Nanobody mutations against a Clostridium chagasin domain protein

The target is a chagasin domain-containing protein of proteinase inhibitor family I42 from Clostridium, possibly represented here by a single domain. The site is a largely hydrophobic patch of strands and adjoining loops, and the binder is a 121-residue nanobody. All structures and binding outcomes here come from computational prediction, not measurement.

Target sequence: MANSLITPESITVEASKNFCVKIHSVSEGSTGYHWELVWNLPDNIQFISKQWIPDSDAIGSPGTALFKFKALYPETASYKLVFVQVAPDSTIADSLAVSVLVIPEIANC

Starting nanobody: QVQLVESGGGLVQPGGSLRLSCAASGITISHFDVGWYRQAPGKQRELVARSTFDGPTTYADSVKGRFTISRDNDKSTVYLQMNSLKPEDTAVYYCNIEFSKIISLPSVESWGQGTQVTVSS

Predicted starting complex, target first:
Amino acid sequence: MANSLITPESITVEASKNFCVKIHSVSEGSTGYHWELVWNLPDNIQFISKQWIPDSDAIGSPGTALFKFKALYPETASYKLVFVQVAPDSTIADSLAVSVLVIPEIANC
Amino acid sequence: QVQLVESGGGLVQPGGSLRLSCAASGITISHFDVGWYRQAPGKQRELVARSTFDGPTTYADSVKGRFTISRDNDKSTVYLQMNSLKPEDTAVYYCNIEFSKIISLPSVESWGQGTQVTVSS
Repeated sequence: MANSLITPESITVEASKNFCVKIHSVSEGSTGYHWELVWNLPDNIQFISKQWIPDSDAIGSPGTALFKFKALYPETASYKLVFVQVAPDSTIADSLAVSVLVIPEIANC
Repeated sequence: QVQLVESGGGLVQPGGSLRLSCAASGITISHFDVGWYRQAPGKQRELVARSTFDGPTTYADSVKGRFTISRDNDKSTVYLQMNSLKPEDTAVYYCNIEFSKIISLPSVESWGQGTQVTVSS
């Protein structure tokens, strides 16, 4: 299965802001494969939602698994978010990681 | 299904060496921490060594300098090289993926049968 992380493998985000992780993938509805967040989040990152955004209206269209998060407060170390692609036979077909560093909210001048 | 199978145990003399293998099927271990544990009769299971995917390797104090954990992500396999073995290392050794909560796969943290290591003269 051809999959790719659209979001950079390492990102820096501001506290108090939302951010997304985007994974381009085969159709979840048509294939039975789905991307899933490994549930091991640090205290300063909150999961909001996952949505599927197809590339087109065609049945079986590939698309983007979009995971939305809120960064709560800054930390000095980055954290790696891990995502797995789960197959219909309950195996893990693929995995991806995104390193996230949460920095203080930048004040506008 | 995700499965972990331990092998490489056996009977050795004190001072001997063994290399344990933990083969994972149904998972690529690239982004997971994998630990070796051991359980002696009448004792609780204890962590021996941890191979992290993104951080430092850790060891129990009782095995530091004698045991070395390594991994081969391409083969989804983790190894434990055990040197200078002592009678107190006698146990069943297990591997496990240590932290994953994958909501659609509630049995990811299941334990295998393990592999027996016996150190006796």

Numbering runs sequentially along each chain and follows no antibody scheme. Initially, nanobody Q1 and G26 form backbone hydrogen bonds with target D89 and I92. In CDR1, I27 rests on target I92, F32 on V84, and H31 on V82 and S95 to A97. CDR2 residues F53 and D54 meet target K80, while CDR3 residues 101 to 105 reach target H34, E36, W39 and the surface around V86. Mutations always refer to the nanobody, and each round is compared with the current lead, initially the starting design.

Round 1. I27->L + L105->Y reduces predicted binding. Before mutation, I27 in CDR1 lies against target I92, and L105 in CDR3 touches target V86, S90 and I92. The variant cannot be placed reliably, so its contacts are unknown. Altered branching or a bulky phenol may fit poorly around I92, but the two effects cannot be separated.

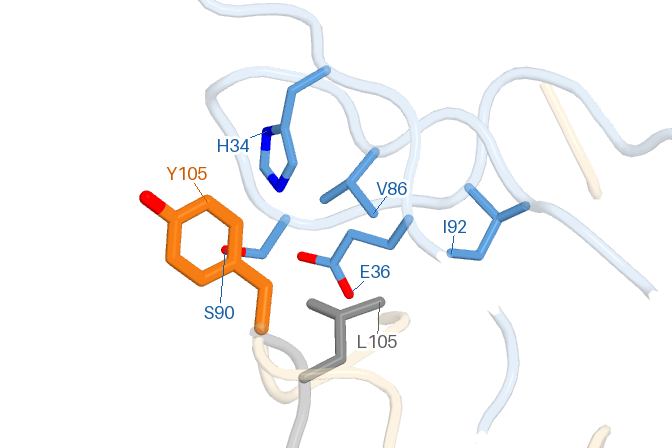
L105->Y near target V86, S90 and I92, with the old side chain gray, the new one orange and target residues blue. Only one of the repeated predictions is pictured each time, with dashes for its possible hydrogen bonds; the text counts only contacts that most of the models share.

Round 2. With H31->P + F32->Y + S100->G, predicted binding is reduced. In CDR1, H31 hydrogen-bonds to target S95 and F32 covers target V84, while S100 in CDR3 has no stable partner. The new pose is again uncertain. Proline lacks histidine's hydrogen-bonding ring, tyrosine brings a hydroxyl to a nonpolar patch, and glycine adds flexibility, so any of them could contribute.

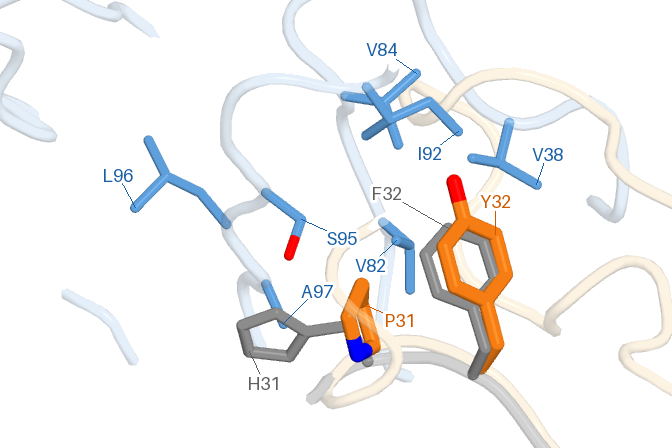
H31->P + F32->Y near target V82, V84 and S95, with the variant laid onto the earlier design's pose.

Round 3. S30->R + D54->E + F99->L improves predicted binding, and the variant becomes the current lead. S30 in CDR1 only grazes target S95, and R30 finds no lasting partner. E54 keeps a negative charge against target K80, while CDR3 position 99 has no stable target contact as either phenylalanine or leucine. The contacts do not explain the gain.

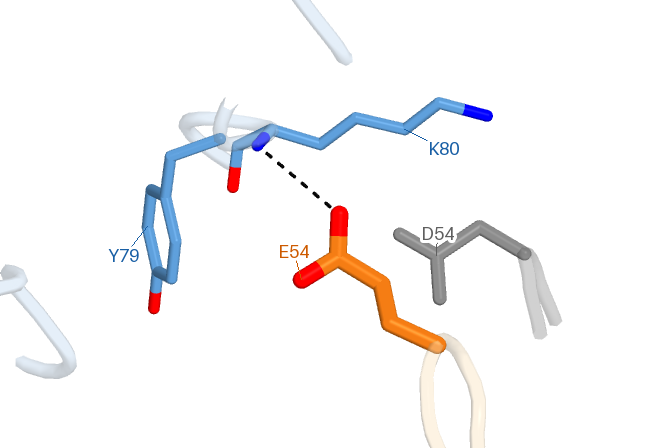
D54->E beside target Y79 and K80.

Round 4. After E54->N + V108->A, predicted binding is improved again, and both mutations are carried forward. The shorter, neutral N54 still touches target K80, and CDR3 position 108 forms no persistent contact before or after. Elsewhere, nanobody I103 gains contact with target W39 and K101 loses contact with target N40. A small adjustment of CDR3 is plausible, although neither mutation is isolated.

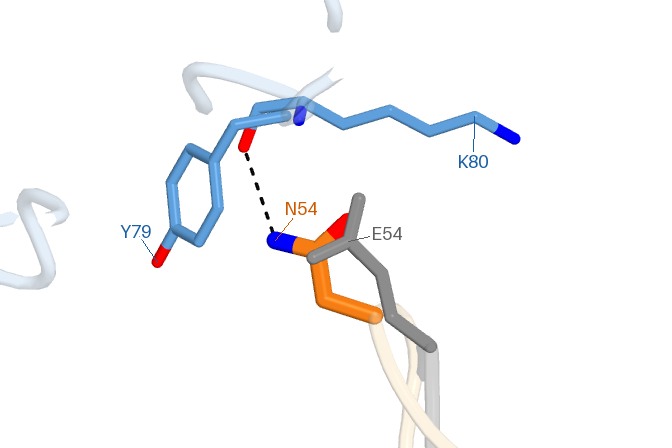
E54->N beside target Y79 and K80.

Round 5. N54->D + K101->G + I103->L yields improved predicted binding and a new lead. The restored D54 forms a salt bridge with target K80, which neutral asparagine cannot do. In CDR3, G101 gives up lysine's packing against target W39 but keeps the backbone hydrogen bond to it. L103, like isoleucine, touches W39 and bonds to target E36 through its backbone. Nanobody F53 loses contact with target A97. The charge pair is a plausible source of the gain.

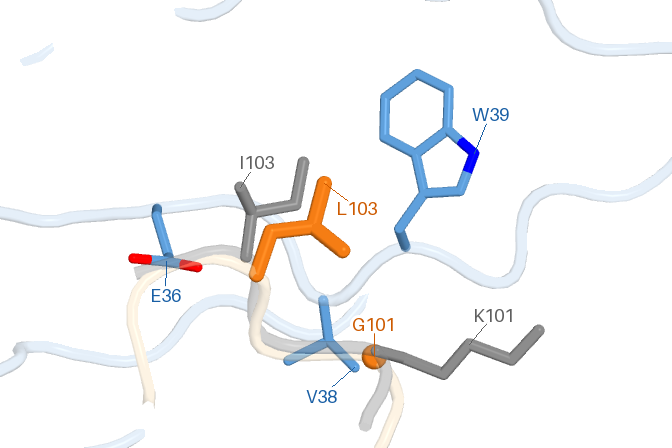
K101->G + I103->L near target E36, V38 and W39.

Round 6. G101->K + L103->I leaves predicted binding essentially unchanged, and the lead stays. K101 regains packing against target W39 and both touches and hydrogen-bonds to target N40, with no evident benefit. I103 reproduces leucine's contacts. Because this variant undoes all of round 5 except D54, it suggests that the aspartate supplied most of that improvement.

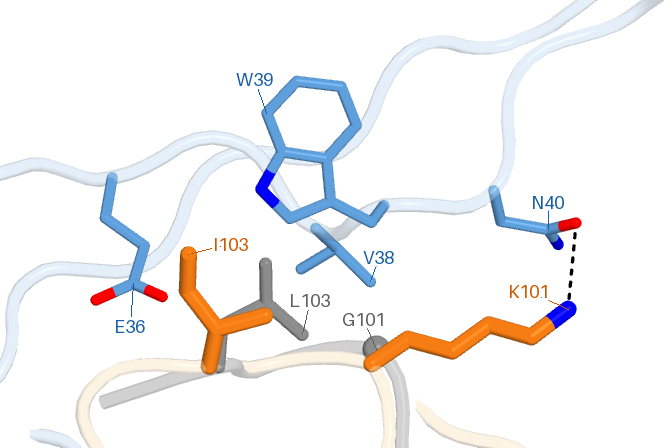
G101->K + L103->I near target E36, W39 and N40.

Round 7. For R30->S + D54->N + L103->I, predicted binding is reduced. Neither residue at position 30 engages the target consistently, and I103 retains the contacts with target E36 and W39. N54 remains against target K80 but loses the salt bridge. That loss is a reasonable explanation, though removing R30 may also matter.

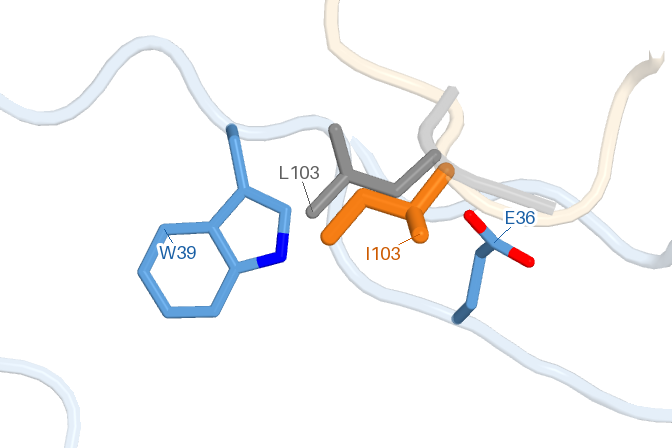
L103->I beside target E36 and W39.

Round 8. G101->K + P106->K produces no appreciable change in predicted binding and is not adopted. K101 again adds side-chain contact with target W39 to the existing backbone bond. P106 in CDR3 only brushes target S90, and K106 has no regular partner. Both side chains appear to contribute little, unless their effects cancel.

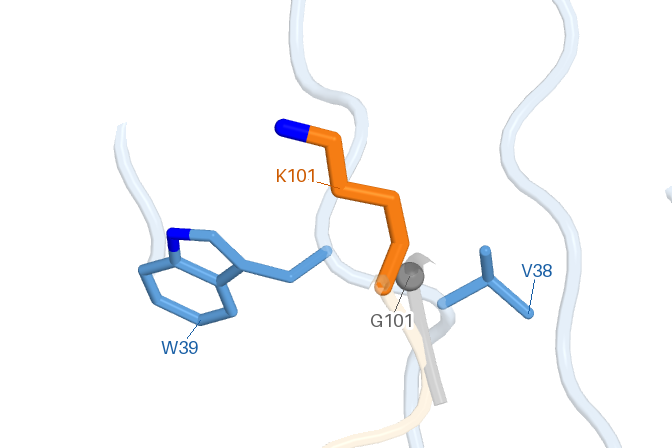
G101->K beside target V38 and W39.

Round 9. R30->S + D54->N + L99->W greatly reduces predicted binding. S30 and N54 form new hydrogen bonds with target K80, and N54 touches target Y79, but the salt bridge disappears. Unlike leucine, W99 reaches target V38, V84 and I92, and nanobody F32 gains contact with target S95. Meanwhile, the backbone bonds from nanobody Q1 and G26 to target D89 and I92 are lost. The new contacts seem to come with a shifted, less favorable pose.

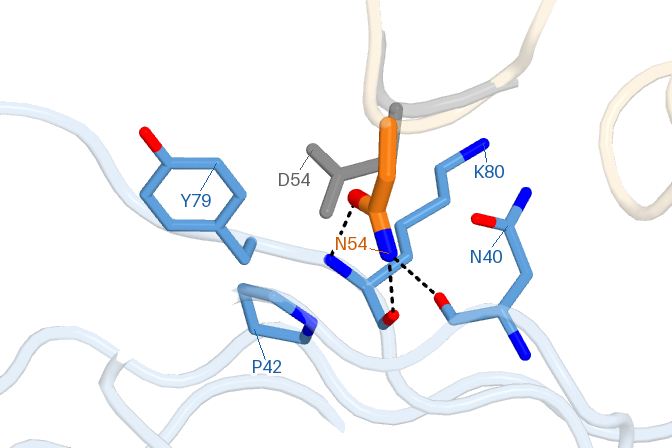
D54->N near target Y79 and K80, with the old binder laid onto the new pose.

Round 10. L99->W + G101->K also gives a large reduction in predicted binding. W99, like the leucine it replaces, has no stable target contact this time. K101 keeps the backbone bond to target W39, but nanobody I102 loses its packing against target E36. Since K101 is tolerated in rounds 6 and 8, tryptophan is the likelier cause, perhaps because its bulk disturbs CDR3.

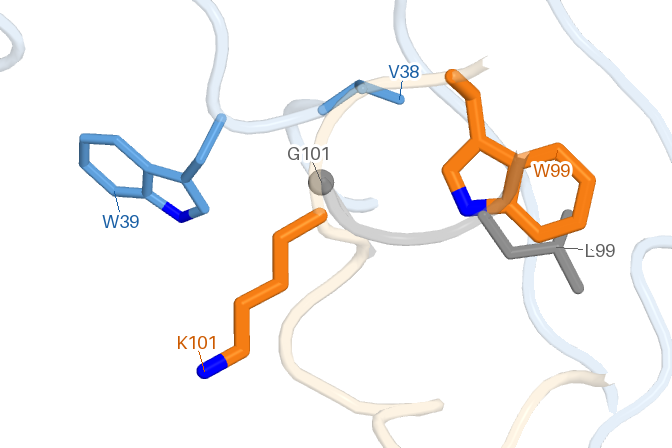
G101->K + L99->W near target V38 and W39.

Round 11. With T28->N + L103->V, predicted binding is improved, and this variant takes the lead. T28 in CDR1 skims target I92 and S95, whereas N28 holds no contact. The smaller V103 stops touching target W39 but preserves the backbone bond to target E36. Nanobody F32 also loses contact with target I92. These losses do not explain the gain, but they suggest that packing between position 103 and W39 is dispensable.

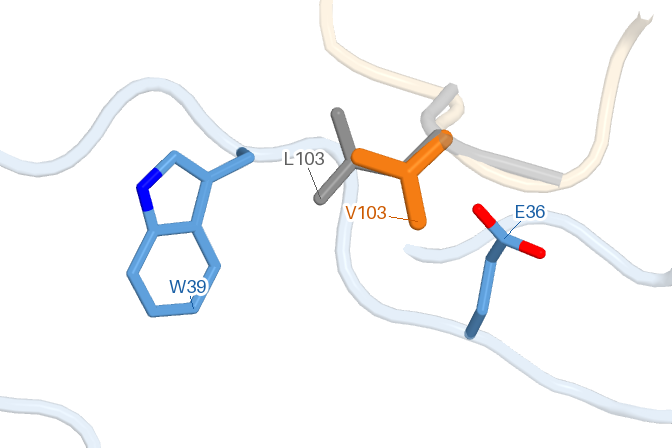
L103->V beside target E36 and W39.

Round 12. D54->N + L99->W + V103->I reduces predicted binding sharply. Both D54, which shows no salt bridge in the current lead, and N54 touch target K80. I103 keeps the bond to target E36, and W99 again finds no partner. Nanobody F32 trades target V84 for I92, I102 loses target V38, and L105 gains target V86. The rearranged hydrophobic contacts are consistent with an indirect disturbance by tryptophan, although the other mutations may add to it.

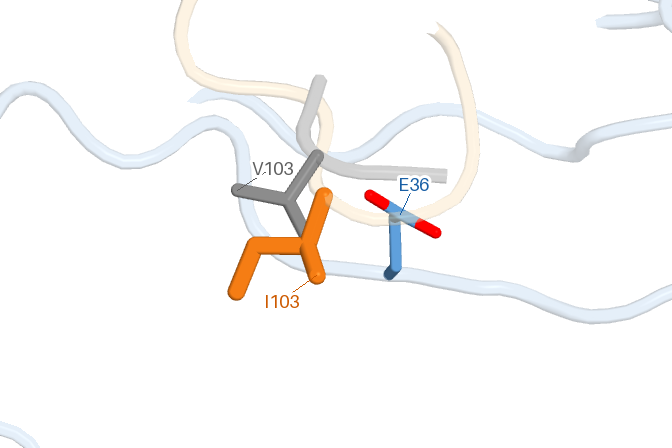
V103->I beside target E36.

Round 13. Under R30->S + D54->N + G101->K, predicted binding is strongly reduced. Position 30 still lacks a stable partner, N54 adds contact with target Y79 and a hydrogen bond to the K80 backbone, and K101 lies against target W39. Nanobody H31 and L99 gain contacts with target V82 and I92, respectively, but G26 and I27 both lose their hold on I92. As in round 9, extra bonding near K80 accompanies a loss at the CDR1 anchor, which may outweigh it.

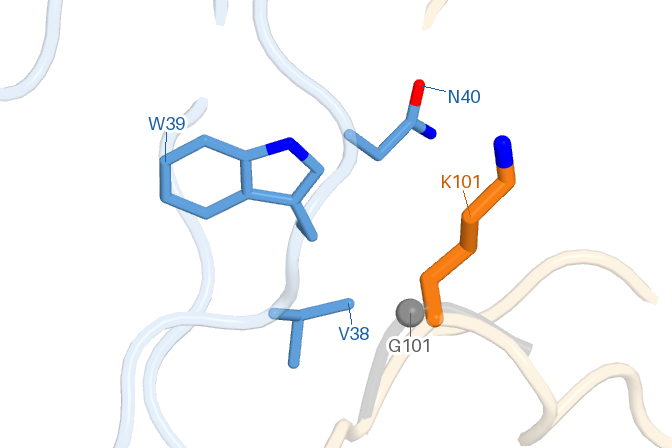
G101->K near target V38, W39 and N40.

Round 14. F32->I + S100->G lowers predicted binding by a large margin. I32 fails to maintain phenylalanine's contact with target V84. G100 makes only glancing contact with target V38 and W39, where serine had no stable contact, and nanobody I102 loses its packing against target E36. Isoleucine may be too short to replace the ring, or glycine may loosen CDR3.

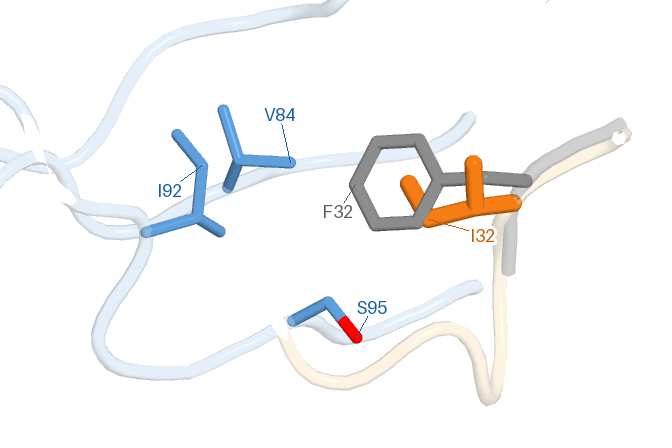
F32->I near target V84, I92 and S95.

Round 15. N28->T + D54->N reduces predicted binding. T28 recovers a faint contact with target I92, which nanobody F32 also touches again. N54 sits against target K80 as aspartate does. The contacts offer no clear cause, although losing a negative charge near the lysine would fit rounds 5 to 7.

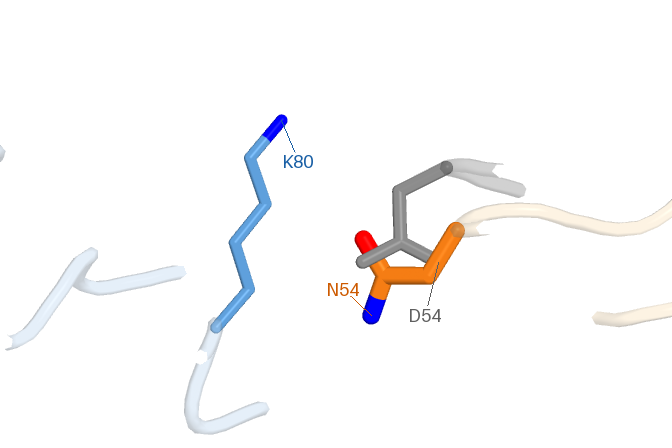
D54->N beside target K80.

Round 16. With S100->R + S104->Y, predicted binding is greatly reduced. R100 gains only marginal contact with target V38. In CDR3, S104 hydrogen-bonds to target H34 and E36, whereas Y104 leans against them and keeps only the backbone bond to E36. Tyrosine's hydroxyl is probably too far from the backbone to replace serine's, though R100 may share responsibility.

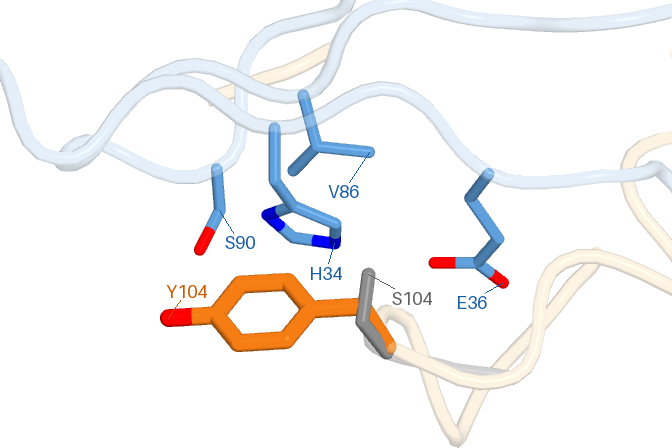
S104->Y near target H34 and E36.

The best design overall is the round 11 lead, which differs from the start by T28->N + S30->R + F99->L + K101->G + I103->V + V108->A. Its predicted binding is greatly improved over the start, and its interface is modelled with confidence.

Final nanobody: QVQLVESGGGLVQPGGSLRLSCAASGINIRHFDVGWYRQAPGKQRELVARSTFDGPTTYADSVKGRFTISRDNDKSTVYLQMNSLKPEDTAVYYCNIELSGIVSLPSAESWGQGTQVTVSS

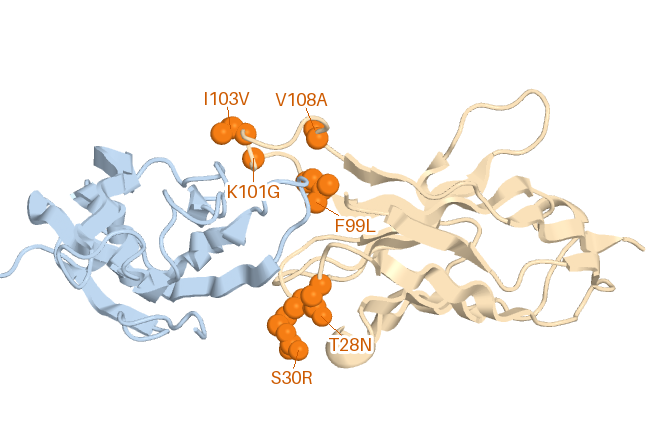
The final complex, with the target pale blue, the binder pale orange and side chains that differ from the start as orange spheres.

The predictions favor a binder that combines backbone hydrogen bonds with well-fitted hydrophobic contacts. The backbones of nanobody Q1, G26, G101 and V103 bond to target D89, I92, W39 and E36, respectively. Glycine suffices at 101, and a small aliphatic residue at 103. Aliphatic I27 and L105 cover target I92, I102 spans target E36, V38 and V84, and the rings of F32 and F53 meet target V84 and V82, respectively. The favored polar side chains are histidine at 31 for target S95, a small hydroxyl at 104 for target H34 and E36, and aspartate at 54 beside target K80, even though its salt bridge is not always present.

The predictions disfavor tryptophan at 99, tyrosine at 104 or 105, replacement of H31 or F32, glycine at 100, and the pairing of S30 with N54. Because mutations always come in groups, these preferences are inferences. Added contacts alone do not improve predicted binding on this target, especially when they come at the expense of the hold on I92 or V84.